# Mutating a nanobody against a TfoX N-terminal domain-containing protein

The target, a TfoX N-terminal domain-containing protein from Chloroflexota: MAYNQTLAERVHTILKDEGVVEKKMFGGVDYLLNGNMACGVHGENLIVRVGEERYEEILTHPLAKPFDLTGKPMTGWVEILPTGTSRDVDLAGWVRTGIAYARSLPSKK

The starting binder, a 115-residue nanobody: QLQLVESGGGLVQAGGSMRLSCAASRNIGSWFAGWHRQAPGKQRELVAKIYKDEIDYADSVKGRFTISRDNTKNTVYLQMNSLKVEDTAVYYCAALPESIRRGYWGQGTQVTVSS

Co-folded model of the target and the binder:
């Protein structure tokens, strides 16, 4: 499998009542709120959209790193290493961070 | 509420050393802490971060800078050695609680490295 399905199941459980749409694709699964991606599971990592305002403070976290899709960091997006999601409380914190940002955005339908 | 205050900045010649301090108004021993910097006309960038035993550095400062903390003084330090002109920036202390709900920033301290 191209992504950690156990991690994705844990994320799904946290998000089941949040009104997200799950979008599976080769290489990962994304979770969208009103058409805006909040987080996703790609390979072994959690991807979280934290937004530009919080981006630099979030990078103070030792297990958060710039998300780099095509060789260039995407400002406002972080990749969380597996040890940063091993505890349920940590995973929930990251997932809710992404949801909070996505909820602040205009709907894309 | 948390207040962070940086000190120790100033003017230094290239090749010199300088130590920055970040004093926190309360205990942040269980928090993620780090130093960021913003050079003129550039985006703020991470320099060094510390959490318990875990320390990491930007590639541009590895081997020259050392982050440390003294939890009895609620203070995070940045020891900067072998300073270069490109290290010139405003240096900001950041702290992030384990909940990651909100980060806190100091007002910054200027470091100017002259050739």
């Amino acid at each position: 499998m191209a992504y950690n399905q156990t991690l994705a199941e844990r994320v799904h459980t946290i998000l089941k009542d949040e009104g997200v749409v799950e979008k599976k694709m080769f290489g990962g699964v994304d979770y969208l709120l009103n058409g805006n991606m909040a987080c996703g599971v790609h390979g072994e990592n959690l991807i979280v959209r934290v937004g530009e305002e919080r981006y630099e403070e979030i990078l103070t976290h030792p297990l958060a790193k710039p998300f780099d899709l095509t060789g260039k960091p995407m400002t406002g997006w972080v990749e969380i290493l597996p040890t940063g999601t091993s505890r349920d409380v940590d995973l929930a914190g990251w997932v809710r961070t992404g949801i909070a940002y996505a909820r602040s955005l205009p709907s894309k339908k | 509420q948390l207040q962070l205050v940086e000190s120790g900045g100033g003017l230094v010649q290239a090749g010199g050393s300088m130590r920055l301090s970040c004093a926190a108004s309360r205990n942040i021993g269980s928090w993620f802490a780090g130093w960021h910097r913003q050079a003129p006309g550039k985006q703020r960038e991470l320099v060094a971060k510390i959490y318990k035993d875990e320390i990491d550095y930007a590639d541009s400062v590895k081997g020259r800078f050392t982050i440390s903390r003294d939890n009895t003084k609620n203070t995070v330090y940045l020891q900067m050695n072998s300073l270069k002109v490109e290290d010139t920036a405003v240096y900001y202390c950041a702290a992030l609680p384990e909940s990651i709900r909100r980060g806190y920033w100091g007002q910054g301290t200027q470091v100017t490295v002259s050739s």

Every structure and binding outcome here is a computational prediction, and none comes from an assay. Residues are numbered sequentially along each chain, without an antibody numbering scheme.

The site is mostly helical. It includes the target's R54 and E56 through T60, the loop residues H61 and P62, and a second helical patch around G93 and W94.

In the starting model, the binder's F32 (CDR1) and K49 (CDR2) lie against target residues 60 to 62, with binder Y51 also on P62. From CDR3, I100 reaches the target's R54, G93 and W94, while G103 meets its E57. In the framework, H36 hydrogen-bonds to target T60, and W105 rests on target E56 and E57.

Each design is made from the best one so far, called the parent sequence, and is compared with it.

## Design 1: G103Y

In the presence of G103Y, predicted binding is greatly diminished. The binder's G103 hydrogen-bonds to target E57 through its backbone, and with tyrosine there, the model finds no reliable binding position. Glycine has no side chain, so it probably allows a close approach that a bulky ring obstructs. The parent sequence stays.

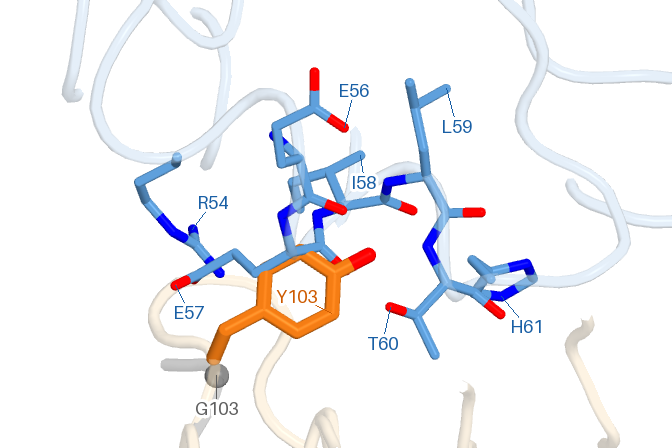
G103Y overlaid on the parent's pose near target E56, E57 and I58, with the old side chain in gray, the new one in orange and the target in blue. In every panel, a dashed line is a polar contact in that particular model; the text counts only contacts that most of the models share.

## Design 2: I100N

Relative to the parent sequence, I100N is predicted to bind far worse. Isoleucine sits against target G93 and W94 while its backbone bonds to target R54, but the asparagine variant cannot be placed with confidence. A polar amide is likely a poor partner for this nonpolar patch, and I100 is kept.

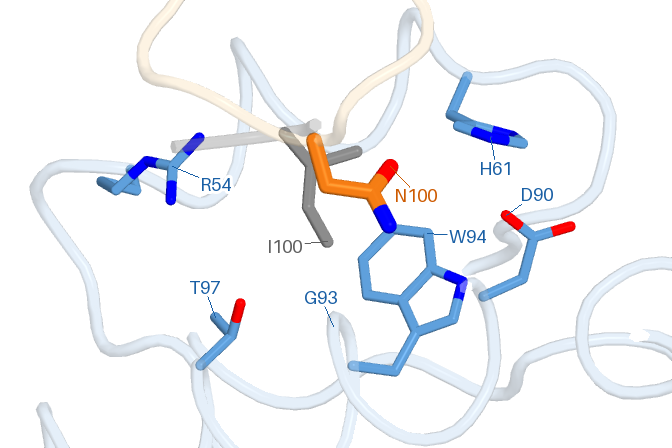
I100N beside target R54, G93 and W94.

## Design 3: A33I and G103E

My guess from the modelling is that A33I with G103E weakens binding sharply. A33 in CDR1 only grazes target T60, whereas G103 bonds to target E57, and the variant yields no trustworthy complex. Glutamate would bring bulk and negative charge toward an acidic stretch, though either mutation could be responsible. Both are dropped.

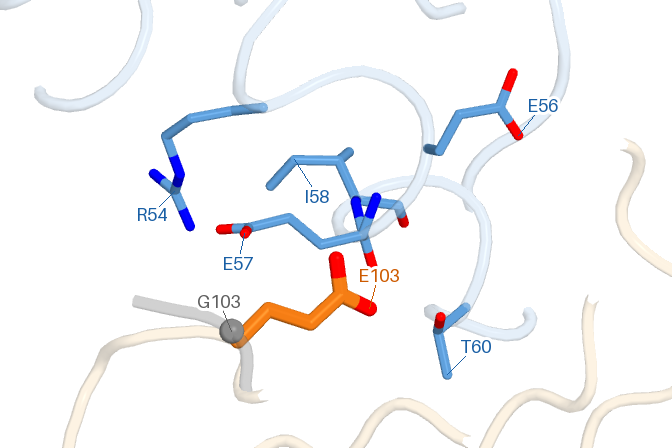
G103E overlaid on the parent's pose near target R54, E56 and E57.

## Design 4: I100P and R101H

In terms of predicted binding, I100P with R101H is a large step backward, and the parent stands. The binder's placement becomes uncertain. Proline restricts the backbone and lacks an amide hydrogen, so it may disturb the CDR3 shape that meets target R54. The binder's R101 only brushes R54, but its share of the loss is unknown.

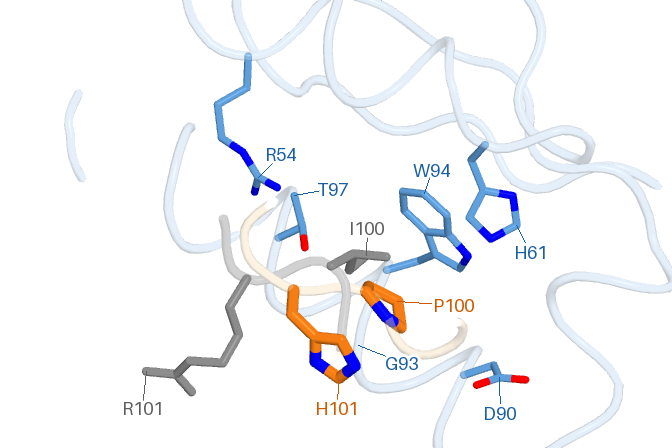
I100P and R101H near target R54, G93 and W94.

## Design 5: F32D

With F32D present, modelled binding appears much diminished. The binder's phenylalanine covers target T60, H61 and P62, and no convincing arrangement emerges with aspartate. Trading a broad ring for a small, charged group probably loses packing and adds a cost for burying the charge. F32 stays.

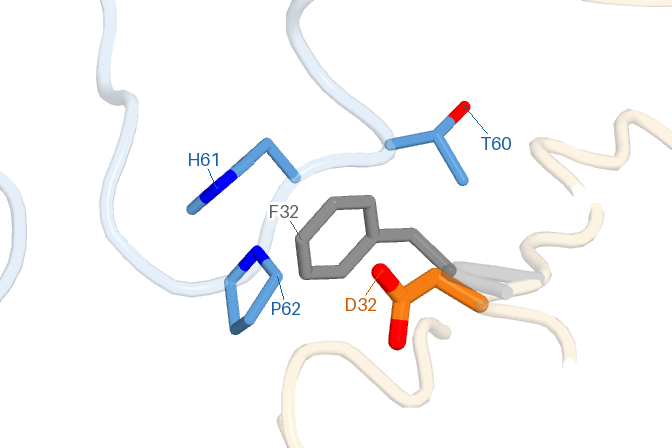
F32D overlaid on the parent's pose at target T60, H61 and P62.

## Design 6: F32I

Compared with the parent sequence, F32I is expected to bind worse. Isoleucine still touches target T60 and H61 but misses P62. A new salt bridge from binder R44 to target E56 evidently does not compensate. Hydrophobicity alone seems insufficient here, and the mutation is set aside.

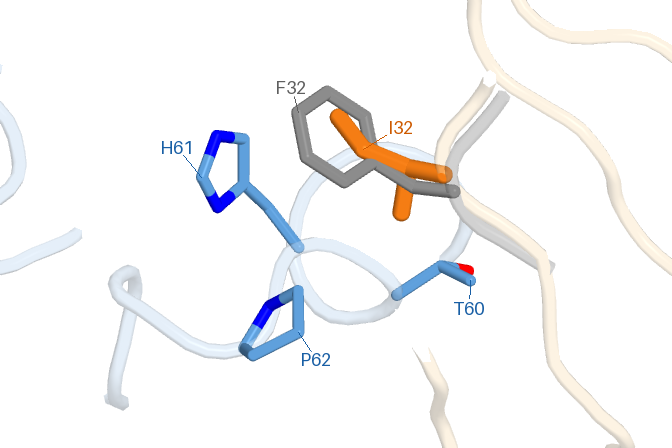
F32I beside target T60, H61 and P62.

## Design 7: K49N and R101L

My reading of the prediction is that K49N with R101L greatly weakens binding. The binder's K49 hydrogen-bonds to the backbone of target L59 and H61, and the variant has no dependable docking position. Asparagine may be too short to make those bonds, although R101L could also contribute. Neither is kept.

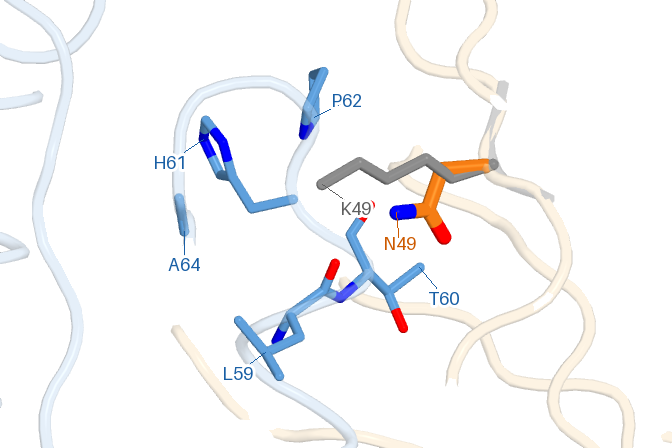
K49N overlaid on the parent's pose near target L59, H61 and P62.

## Design 8: R101V

For computed binding, R101V is a step backward from the parent sequence. Where arginine hardly meets target R54, valine makes a backbone hydrogen bond to it, but binder K49 loses its packing against target H61. A local gain can come with a loss elsewhere, though these contacts do not fully explain the result. R101 remains.

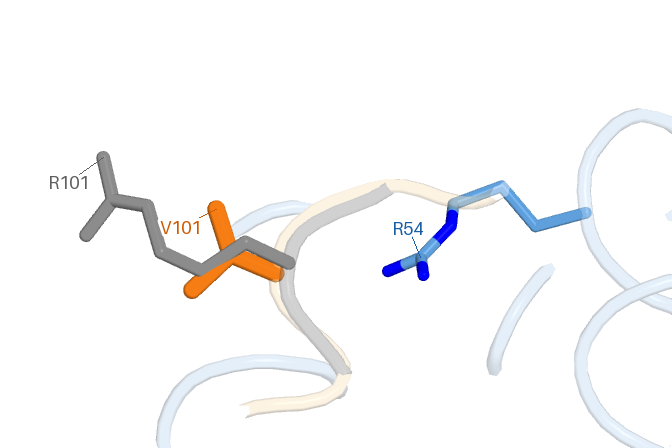
R101V next to target R54.

## Design 9: F32I and I100Q

In the presence of F32I and I100Q, predicted binding falls steeply, so the parent is unchanged. The pair alters the contacts with both target P62 and target W94, and no reliable complex results. F32I alone is less damaging, which suggests that a polar glutamine at binder position 100 adds to the harm.

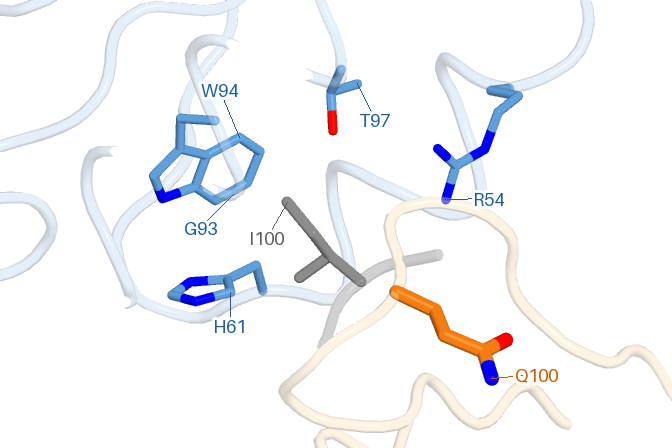
I100Q overlaid on the parent's pose near target R54, G93 and W94.

## Design 10: I100M

Relative to the parent sequence, I100M is predicted to bind worse. Methionine keeps the backbone bond to target R54 and the contact with W94, but trades G93 for I58 and H61. Binder R44 also gains packing and a salt bridge with target E56. Despite these additions, compact, branched isoleucine seems to fit better than a flexible chain, and it stays.

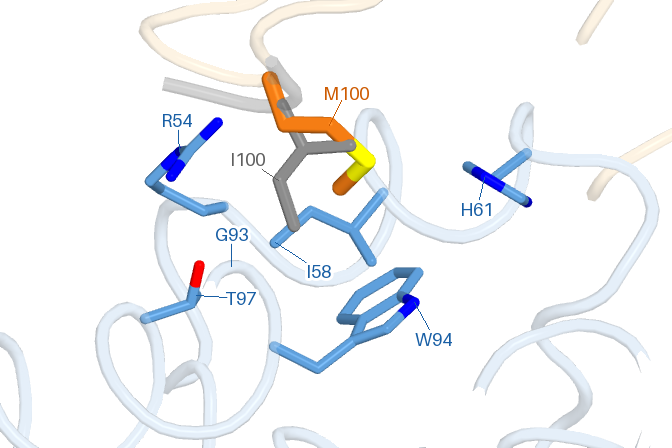
I100M among target R54, I58, H61 and W94.

## Design 11: E54F

My guess from the models is that E54F strengthens binding. The binder's E54, in CDR2, scarcely reaches target P62, whereas phenylalanine settles against it. Aromatic rings often pair well with proline, which may explain the gain. Binder H36 also picks up a hydrogen bond to target E56. This design becomes the parent sequence.

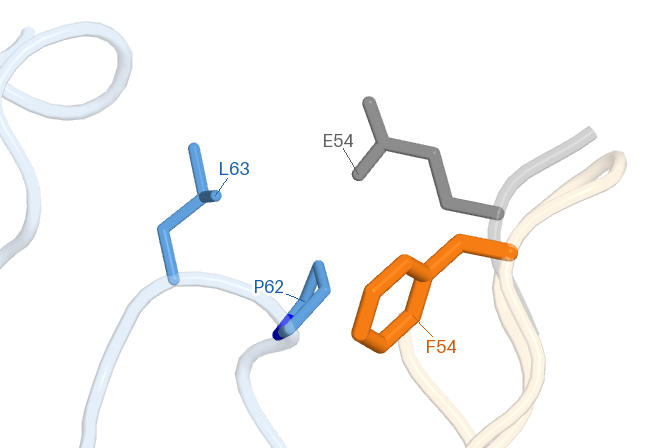
E54F near target P62 and L63.

## Design 12: F32Q and I100Y

In terms of modelled binding, F32Q with I100Y is a major step backward from the new parent. The binder can no longer be positioned confidently. Glutamine removes the ring over target residues 60 to 62, and tyrosine may be too large beside target G93 and W94. The effects cannot be separated, and both mutations are dropped.

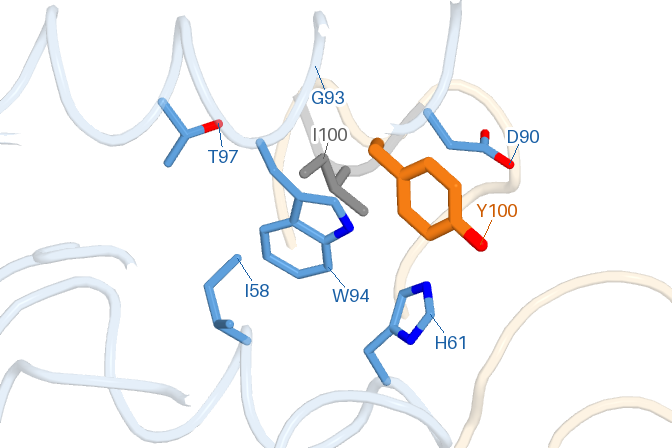
I100Y overlaid on the parent's pose near target G93, W94 and T97.

## Design 13: Y51I and R101D

With Y51I and R101D, computed binding appears severely diminished. In the parent, Y51 leans on target P62 and the R101 backbone now bonds to target R54, while the variant's contacts are uncertain. Losing a ring at the proline or reversing a CDR3 charge could each be costly. The parent stays.

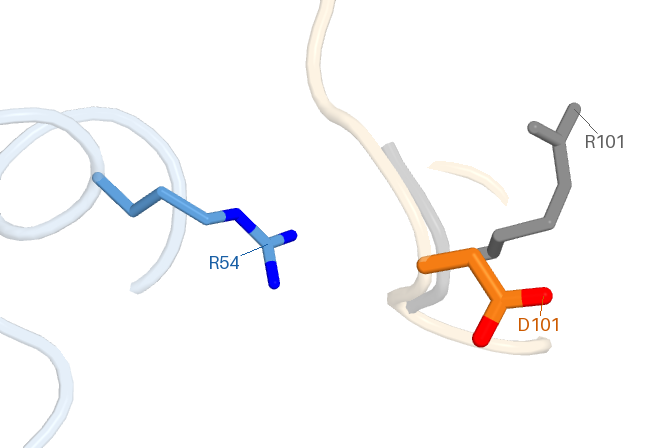
R101D beside target R54.

## Design 14: F32L

Against the parent sequence, F32L is expected to bind far worse. Leucine is hydrophobic, yet it gives no credible binding arrangement. Together with the isoleucine result, this suggests that target T60, H61 and P62 favor the flat shape and reach of phenylalanine, which is retained.

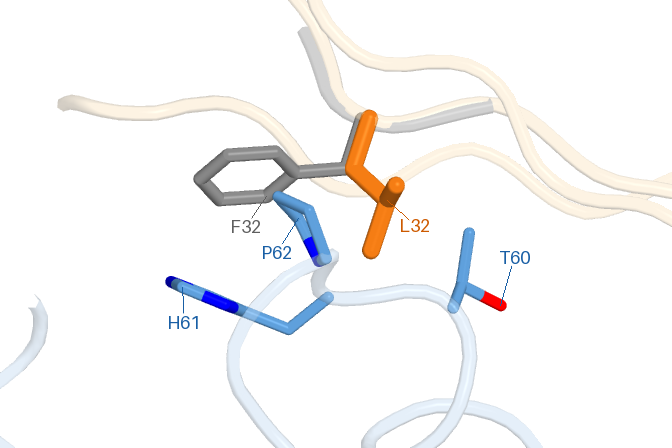
F32L overlaid on the parent's pose at target T60, H61 and P62.

## Design 15: W31Y and S99N

Going by the prediction, my guess is that W31Y with S99N strengthens binding. Neither binder position, 31 in CDR1 or 99 in CDR3, touches the target consistently before or after, so the contacts do not explain the gain. An effect on loop shape is possible, from either mutation. Both join the parent sequence.

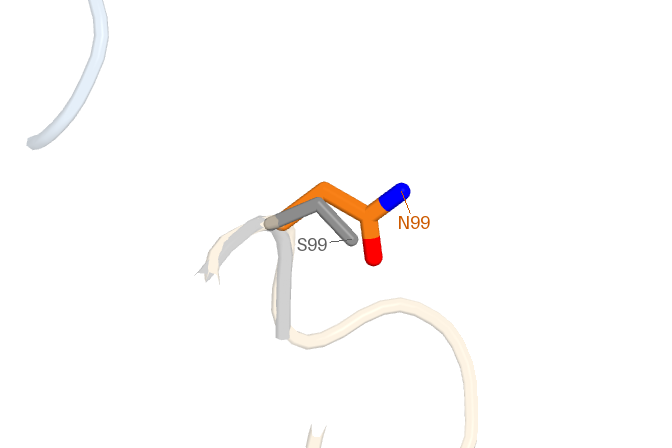
S99N, with no target residue close enough to be drawn.

## Design 16: G34E and R101I

In terms of predicted binding, G34E with R101I is a large step backward. In this parent, G34 in CDR1 skims target T60, and R101 lies against the similarly charged target R96. Isoleucine would remove that repulsion, yet the variant has no reliable placement. Glutamate may crowd the interface, though R101I could also hurt, as R101V does. Neither carries forward.

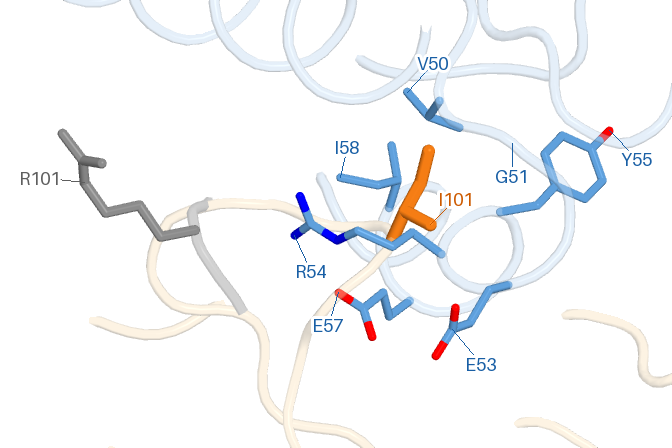
R101I overlaid on the parent's pose near target E53, R54 and E57.

## Design 17: A33M

In the presence of A33M, modelled binding appears enhanced. Like alanine, methionine makes only glancing contact with target T60, but the binder's L96 in CDR3 now rests against target H61. The benefit may therefore be indirect, with the larger side chain adjusting its neighbors. A33M enters the parent sequence.

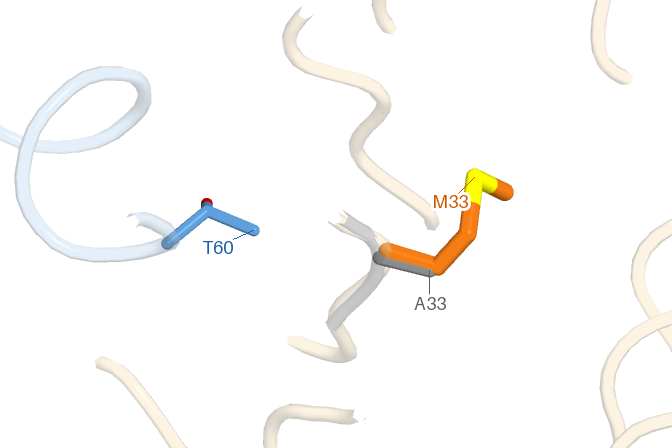
A33M near target T60.

## Design 18: K49V and F54L

Relative to the parent sequence, K49V with F54L is predicted to bind far worse. The binder's K49 now bonds to the backbone of target L59, H61 and A64, which a valine side chain cannot do. F54L also takes a ring away from target P62. Either loss could explain why no convincing complex emerges, and both mutations are dropped.

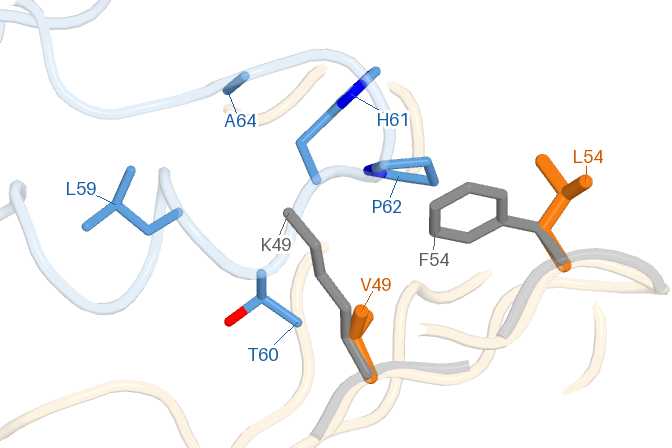
K49V and F54L overlaid on the parent's pose near target L59, H61, P62 and A64.

## Design 19: G103S

My reading of the models is that G103S greatly weakens binding. Serine keeps the backbone bond to target E57 and adds packing there, and binder L46 gains contact with target L59. However, binder L96 loses target I58, and binder W105 loses target E56. Even a small side chain seems to shift the surrounding interface, so glycine stays.

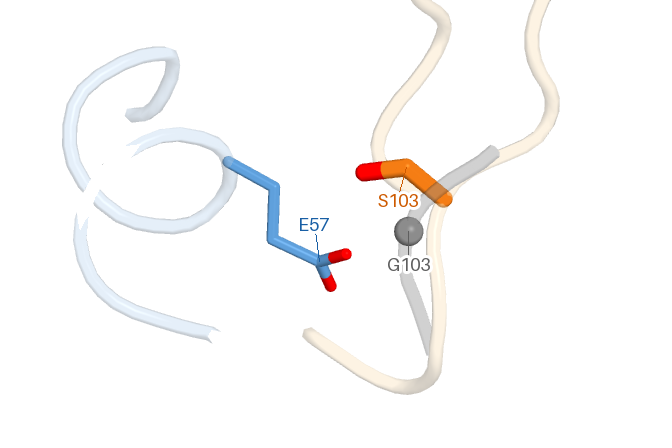
G103S beside target E57.

## The resulting sequence

The best design overall is design 17, which carries W31Y, A33M, E54F and S99N. It is predicted to bind far better than the start, and its interface is modelled with confidence.

Its sequence: QLQLVESGGGLVQAGGSMRLSCAASRNIGSYFMGWHRQAPGKQRELVAKIYKDFIDYADSVKGRFTISRDNTKNTVYLQMNSLKVEDTAVYYCAALPENIRRGYWGQGTQVTVSS

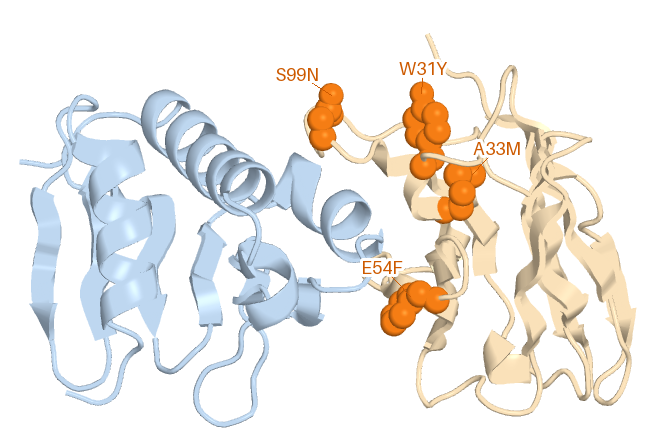
The whole final complex, with the target in pale blue, the binder in pale orange and the side chains changed by W31Y, A33M, E54F and S99N as orange spheres.

## What this target wants

The predictions favor aromatic rings around the target's P62, supplied by the binder's F32, Y51 and F54. Single mutations support this at positions 32 and 54, while Y51 changes only in a pair. Beside them, the long side chain of K49 donates hydrogen bonds to the target's backbone and looks worth keeping, though it too is replaced only in pairs.

In CDR3, the models prefer a compact, hydrophobic isoleucine at 100 against target W94, and glycine at 103 against target E57. Arginine does better than valine at 101, even though it ends up near the target's R96. The binder's L96 covers target I58 and H61, and framework residues H36, R44, L46 and W105 gather around target E56. Methionine at 33 and the Y31 and N99 pair are also favored, despite little or no direct contact.

The changes to avoid, by these predictions, are aliphatic or acidic replacements for F32, polar or longer side chains at 100, and any of the tested side chains at 103. New contacts alone are a poor guide, since several designs add some and are still predicted to bind worse.